Nanobody variants against a bacterial GIY-YIG domain-containing protein

Target sequence: MLGPFLLKYHHMFVNSSSTGAFILSRNGRSADYVGASADDLVGTLGRFARQSDYRYFWFVEARSDREAAEIEQTWLHRYRPSDNPSRSSALHGSGWRCTIEGCPTCALATSVR

Starting nanobody (VHH) sequence: QVQLVESGGGLVQAGGSLRLSCAASGLTSSNYNTAWFRRAPGKEREFVAAIRASDGKTYYADSVKGRFTISRDHAKNTVSLQMNSLRPEDTAVYYCAAKYVSPGRRRRPGDSKMYWGQGTRVTVSA

Structure prediction before any mutation:
């Protein structure tokens, strides 16, 4: 995972046509939003830079859309960012399972059901 | 084998100037975006300035804009940071960093890697 970087300078660090997952932050320390992008990670970060109050980001390049979605889902479970919906990911029903030992997100989901 | 070596740090009085250099080997400045970061005692590393490989466009942190100038010399494969009107708060270890960022779809081992120099210390006395 690379970062934290200033979001407004994302094009200095993110390869064009990259696929990957990212974390956005206002303070450079907490994960406020988690997302993924296929083939346009640099463009996705650019849109957030222009249209949001996030100031910092972390990212990982992924080899496929599925890998990016799996990383995104893992980070949603691990960091529980305040700005993401509390529902499970787009990978629901895909066969993906959380492997985080003692994951609070998985424990809460089991409890509610 | 990518190596980045910073030089030019030292002790200078407030209002003075220094010029830092970053000599690169194992890469060319035309293929890598190059940036300067700094780390003050007890603080996190922060962005200072960058130069884009493709067109030479430059970017600066607000705290240094108008006082610092980043530039490159393709023949010497170096990137420099001219630091003018130095203040005590500019005291830090300055790091050169490089990242391959290309419009192409070619992926190689290390294309996602960020390379760092060992740093050069700058001390600005009141």

The site on the GIY-YIG domain-containing protein centred on a short helical stretch, His11, Met12 and Phe13, flanked by loops carrying Leu2 to Tyr9 and Val14 to Ser18, with Glu61 on a nearby strand. The structures and binding outcomes described here are all predictions, with no affinity measurements behind them. Residues are numbered sequentially along each chain rather than by an antibody scheme.

In the starting design, binder Asn33, Ala50, Arg52 and Tyr59 surrounded target Met12, while binder Phe37, Lys99, Val101 and Met114 met target Phe13. The binder's framework also reached target Leu6 and Tyr9, and its CDR3 made polar contacts with target Asn15, Ser16 and Glu61. Each mutant was built on the best design so far, the incumbent, and compared with it.

Binding was modelled for K99H, which hurt it. In the binder's CDR3, Lys99 had rested against target Leu2 and Phe13 and hydrogen-bonded to the Phe13 backbone. The mutant could not be placed reliably on the target, but a short, rigid imidazole probably lacked the reach of lysine's flexible chain and terminal amine.

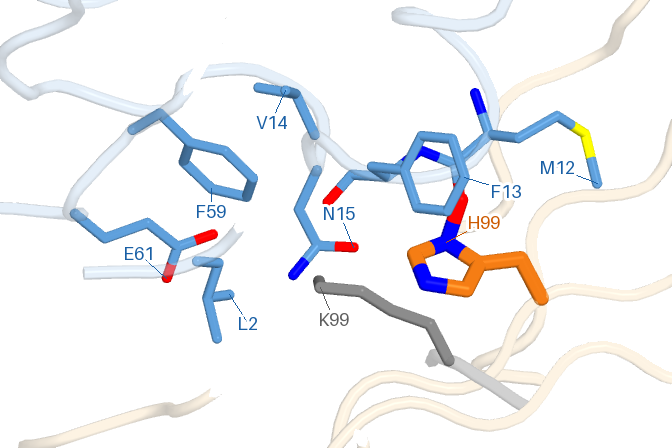
Close-up of K99H, with the old side chain in gray, the new one in orange and target residues, including Leu2, Phe13 and Glu61, in blue. Here and below, any dashes link polar atoms that lie close in one sampled model; some don't hold up in repeat predictions, and the text doesn't count them.

It seemed from the prediction that V101A left affinity for the target lower. Binder Val101, also in CDR3, had leaned on target Phe13, and the alanine mutant had no dependable binding geometry. Removing two methyl groups plausibly left part of that aromatic residue uncovered.

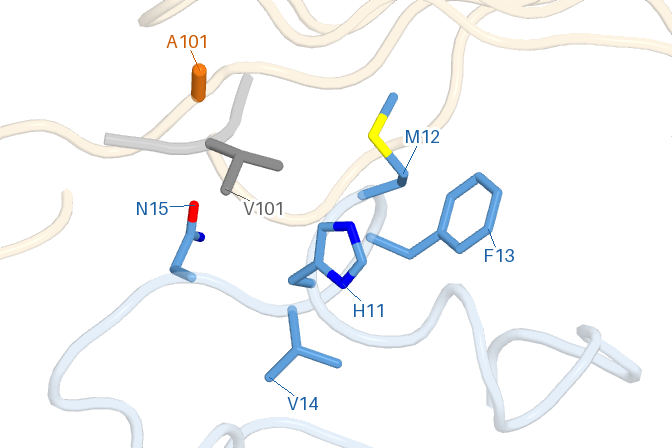
V101A laid onto the earlier design's pose, beside target residues His11 to Asn15.

Against the target, the Y100F mutant was predicted to perform better than the incumbent. Binder Tyr100 in CDR3 had only grazed target Asn15, whereas Phe100 hydrogen-bonded to it through its own backbone. Phenylalanine has no polar side-chain group, so the effect was presumably indirect, perhaps a small resettling of the loop once the hydroxyl was gone. Y100F was carried forward.

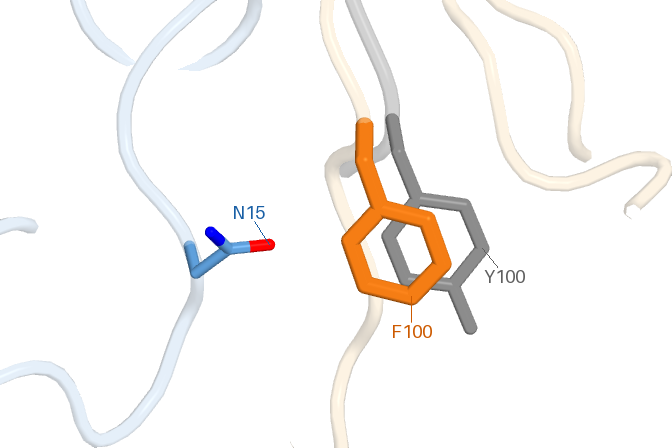
Y100F shown with target Asn15.

Binding was evaluated for S102M, which hurt it badly in the prediction. The backbone of binder Ser102 had hydrogen-bonded to target Asn15 and Ser16, pairing main chain to main chain with the latter. No trustworthy arrangement emerged for the mutant. Such pairing brings two chains close together, and the much longer methionine may not have fitted.

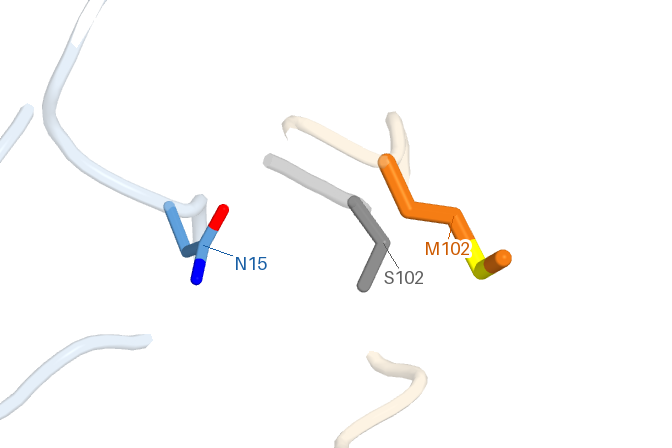
S102M shown with target Asn15.

R52K+K57S appeared to leave the computed affinity higher. Both positions lie in the binder's CDR2. Lys52 lay against target Met12 as Arg52 had, and either side chain offers a run of methylenes suited to a methionine neighbour. Binder position 57 made no lasting contact before or after. The contacts did not explain the gain, and neither mutation could be credited alone. Both joined Y100F in the incumbent.

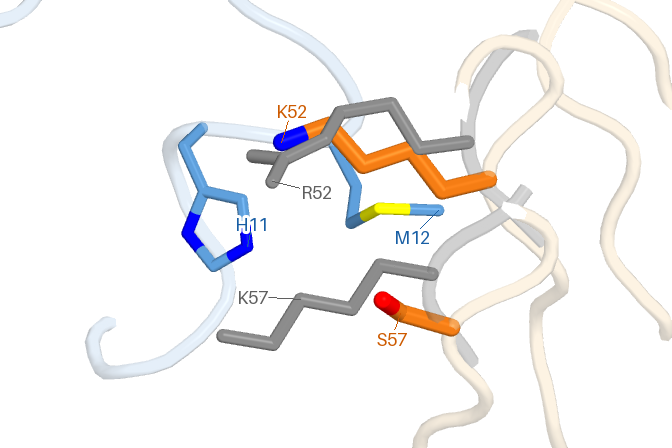
R52K+K57S shown with target His11 and Met12.

The V101Q mutant was predicted to perform worse than the incumbent. Binder Gln101 gave up valine's contact with target Phe13 and merely brushed Asn15. Binder Ala35 also lost target Phe13 and binder Tyr59 lost its hydrogen bond to target His11, although binder Ala50 and Lys99 gained packing. As with alanine, the likely problem was poorer nonpolar cover for the target's aromatic ring.

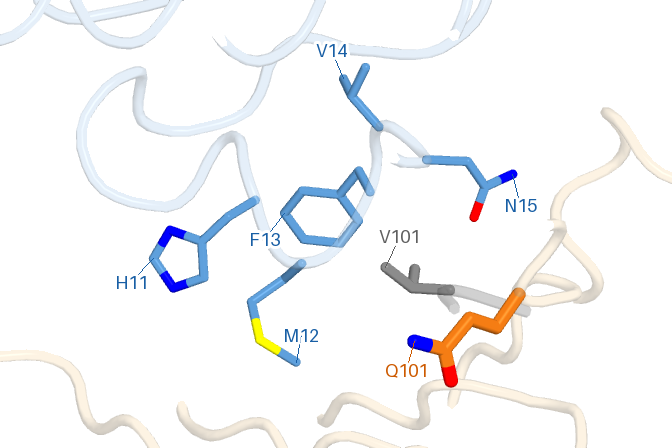
V101Q beside target residues His11 to Asn15, including Phe13.

Modelling of R105M indicated that it hurt binding severely. Arg105 in the binder's CDR3 had lain against target Ser17, while Met105 found no consistent partner. Binder Phe100 and Arg107 both lost interactions with target Asn15, and binder Ala35 came away from target Phe13. A long, charged side chain seemed to suit this polar edge and may have helped hold the loop in place.

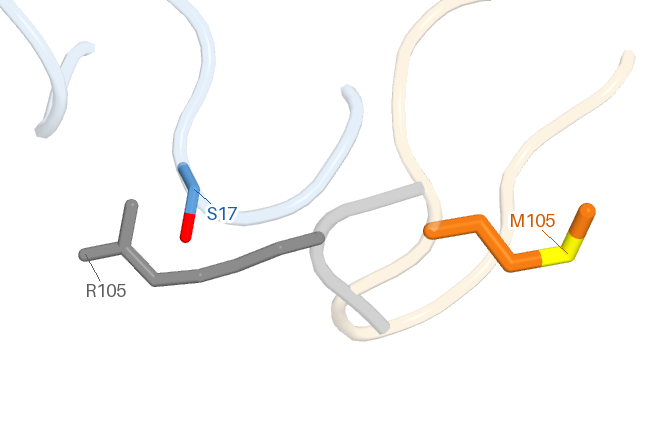
R105M shown with target Ser17.

It seemed that Y59W left predicted affinity lower. In the binder's CDR2, Trp59 kept tyrosine's contacts with target Tyr9, His11 and Met12, including the hydrogen bond to His11. The differences lay nearby: binder Phe47 lost target Leu6 and Phe13, and binder Ala35 lost Phe13 too, while binder Ala50 gained target Met12. The larger indole may have kept its own contacts at its neighbours' expense.

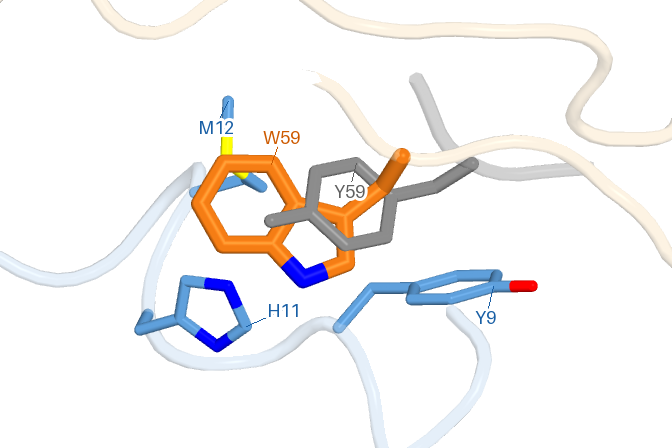
Y59W shown with target Tyr9, His11 and Met12.

Against the target, the A50Y mutant was computed to perform far worse than the incumbent. Binder Ala50 in CDR2 had sat just within reach of target Met12, and with tyrosine there the complex could not be modelled with confidence. The light contact probably reflected a narrow gap, with too little room for an aromatic ring.

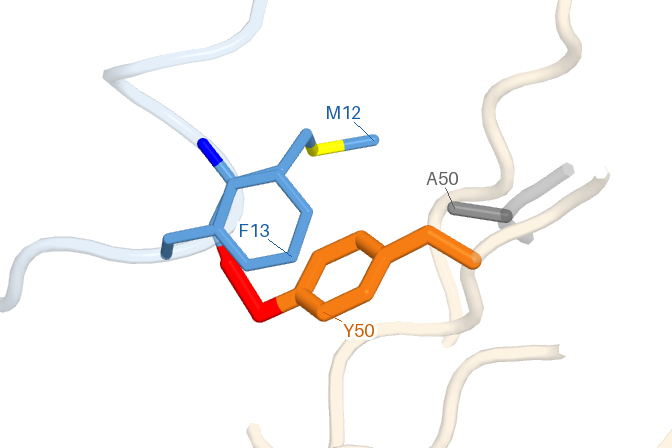
A50Y shown with target Met12 and Phe13.

Binding was modelled for K99R, which hurt it greatly. Binder Lys99 had both touched target Phe13 and hydrogen-bonded to its backbone, and the mutant yielded no reliable placement. Arginine kept the positive charge, so charge alone was evidently insufficient. Together with the histidine result, this suggested a need for lysine's particular length and compact tip.

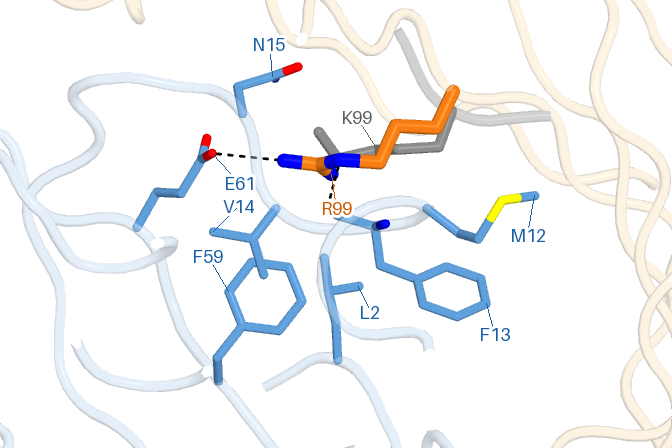
K99R among target residues including Leu2, Phe13, Phe59 and Glu61.

Y59F+R107K appeared to leave the expected affinity lower. Binder Phe59 still met target Tyr9 and Met12 but, lacking the hydroxyl, lost the hydrogen bond to His11 along with the packing there. In CDR3, binder Arg107 had contacted target Asn15 and hydrogen-bonded to Ser18 and the Ser16 backbone, whereas Lys107 only skimmed target Glu61 and Ala62. Both mutations removed polar contacts, so the cost could not be assigned to either.

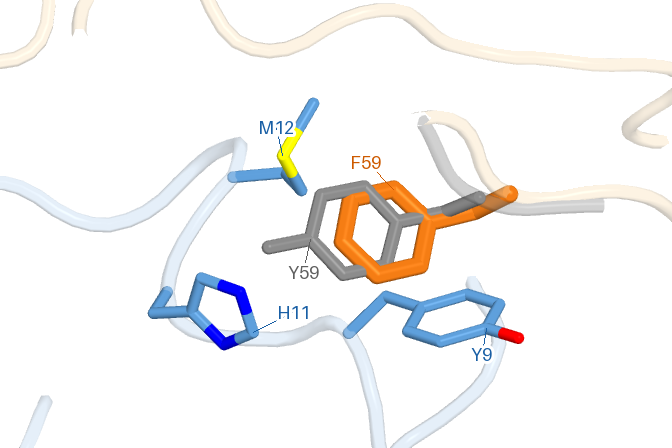
The Y59F mutation shown with target Tyr9, His11 and Met12.

The A35M+P103H mutant performed worse than the incumbent in the prediction. Binder Met35 in CDR1 touched target Phe13 as alanine had, and binder His103 in CDR3 stayed as marginal to target Ser16 as proline. However, binder Phe47, Phe100 and Val101 lost interactions with target Leu6, Asn15 and Phe13, respectively. Added bulk at position 35, the loss of proline's rigidity, or both could have disturbed the fit.

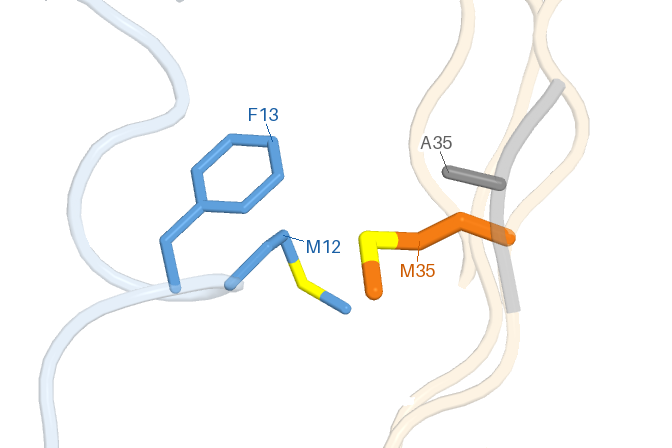
The A35M mutation shown with target Met12 and Phe13.

Binding was computed for R107V, which weakened it. Binder Val107 kept contact with target Asn15, but its side chain could not replace arginine's hydrogen bonds to target Ser16 and Ser18. Packing shifted elsewhere too, with binder Pro109 reaching target Arg63 and binder Phe47 leaving target Leu6. This polar patch seemed to prefer a guanidinium group with several hydrogen-bond donors, consistent with the earlier double mutant containing lysine.

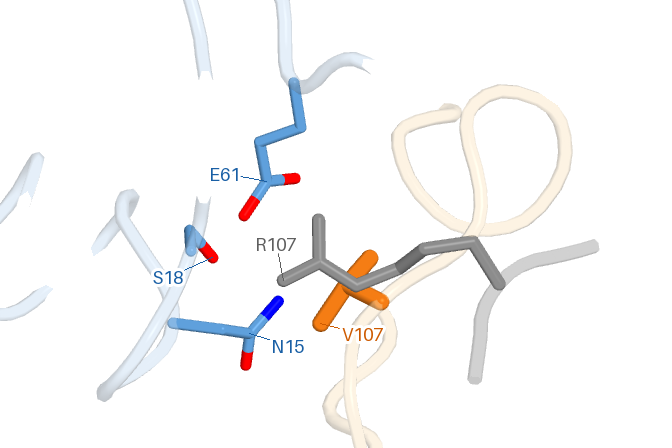
R107V with the old binder laid onto the new pose, beside target Asn15, Ser18 and Glu61.

It seemed that N33W left modelled affinity lower. Trp33 in the binder's CDR1 kept asparagine's contact with target Met12 and the hydrogen bond to that residue's backbone, and it also reached Phe13. Although other contacts formed, binder Ala35 and Phe37 lost target Phe13, and binder Tyr59 no longer lay against target His11. The large ring probably displaced existing packing around the helix.

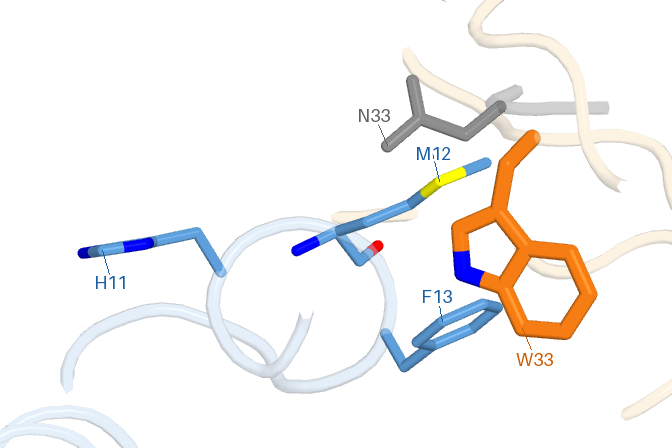
N33W shown with target His11, Met12 and Phe13.

Against the target, the V101W mutant was predicted to perform far worse than the incumbent. Binder Val101 had fitted against target Phe13, whereas tryptophan gave no credible bound arrangement. With smaller alanine and polar glutamine also disfavoured, the position appeared to need a nonpolar side chain of about valine's size.

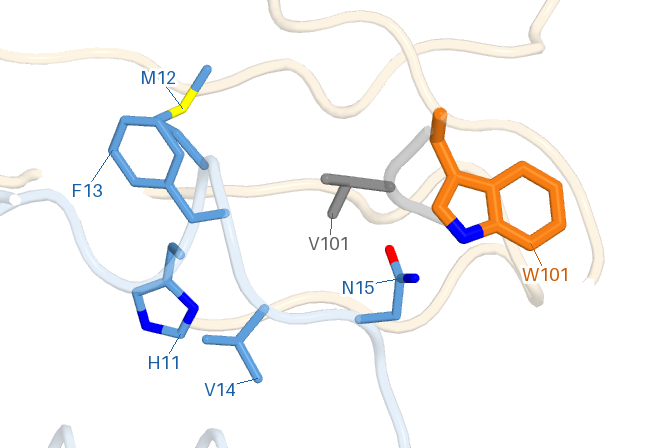
V101W beside target residues His11 to Asn15.

Binding was evaluated for A53G, which was predicted to help it. Neither residue at this position in the binder's CDR2 made a persistent contact with the target. Binder Ser102 gained packing against target Asn15, while binder Phe100 lost its hydrogen bond there and binder Ser112 lost packing against target Glu61. These shifts did not clearly explain the gain, though glycine may have let CDR2 relax. A53G was carried forward.

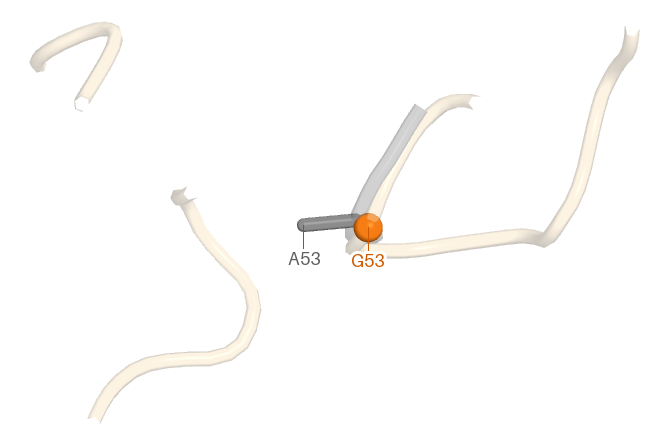
Close-up of A53G, with no target residue near enough to be drawn.

The best design overall was R52K+A53G+K57S+Y100F. Its predicted binding was far better than that of the starting design, and its interface was modelled with moderate confidence.

Final sequence: QVQLVESGGGLVQAGGSLRLSCAASGLTSSNYNTAWFRRAPGKEREFVAAIKGSDGSTYYADSVKGRFTISRDHAKNTVSLQMNSLRPEDTAVYYCAAKFVSPGRRRRPGDSKMYWGQGTRVTVSA

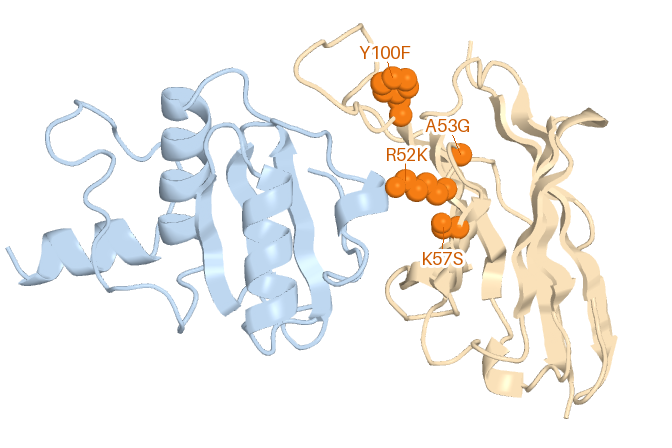
The whole final complex, with the target in pale blue, the binder in pale orange and the side chains that differ from the start as orange spheres.

The predictions favoured a binder that closely enclosed target Met12 and Phe13. Around Phe13, the binder presented a small Ala35, aromatic Phe37 and Phe47, nonpolar Val101 and Met114, and Lys99, which also bonded to the target backbone and outperformed both histidine and arginine. Around Met12, it did best with a compact Asn33, a small Ala50, a long Lys52 and Tyr59, whose ring also met target Tyr9 and His11.

Along the target's polar edge, the predictions favoured a small Ser102 in the binder, its backbone bonded to target Asn15 and Ser16, and arginines at binder positions 105 and 107, which in the final model formed salt bridges with target Asp39 and Glu61, respectively. The changes to avoid were much bulkier side chains at binder positions 33, 50, 59, 101 and 102, a smaller or polar residue at 101, and nonpolar replacements for either arginine. The favoured mutations were modest moves to smaller side chains, mostly at or beyond the rim of the interface, that left the packing around target Met12 and Phe13 intact.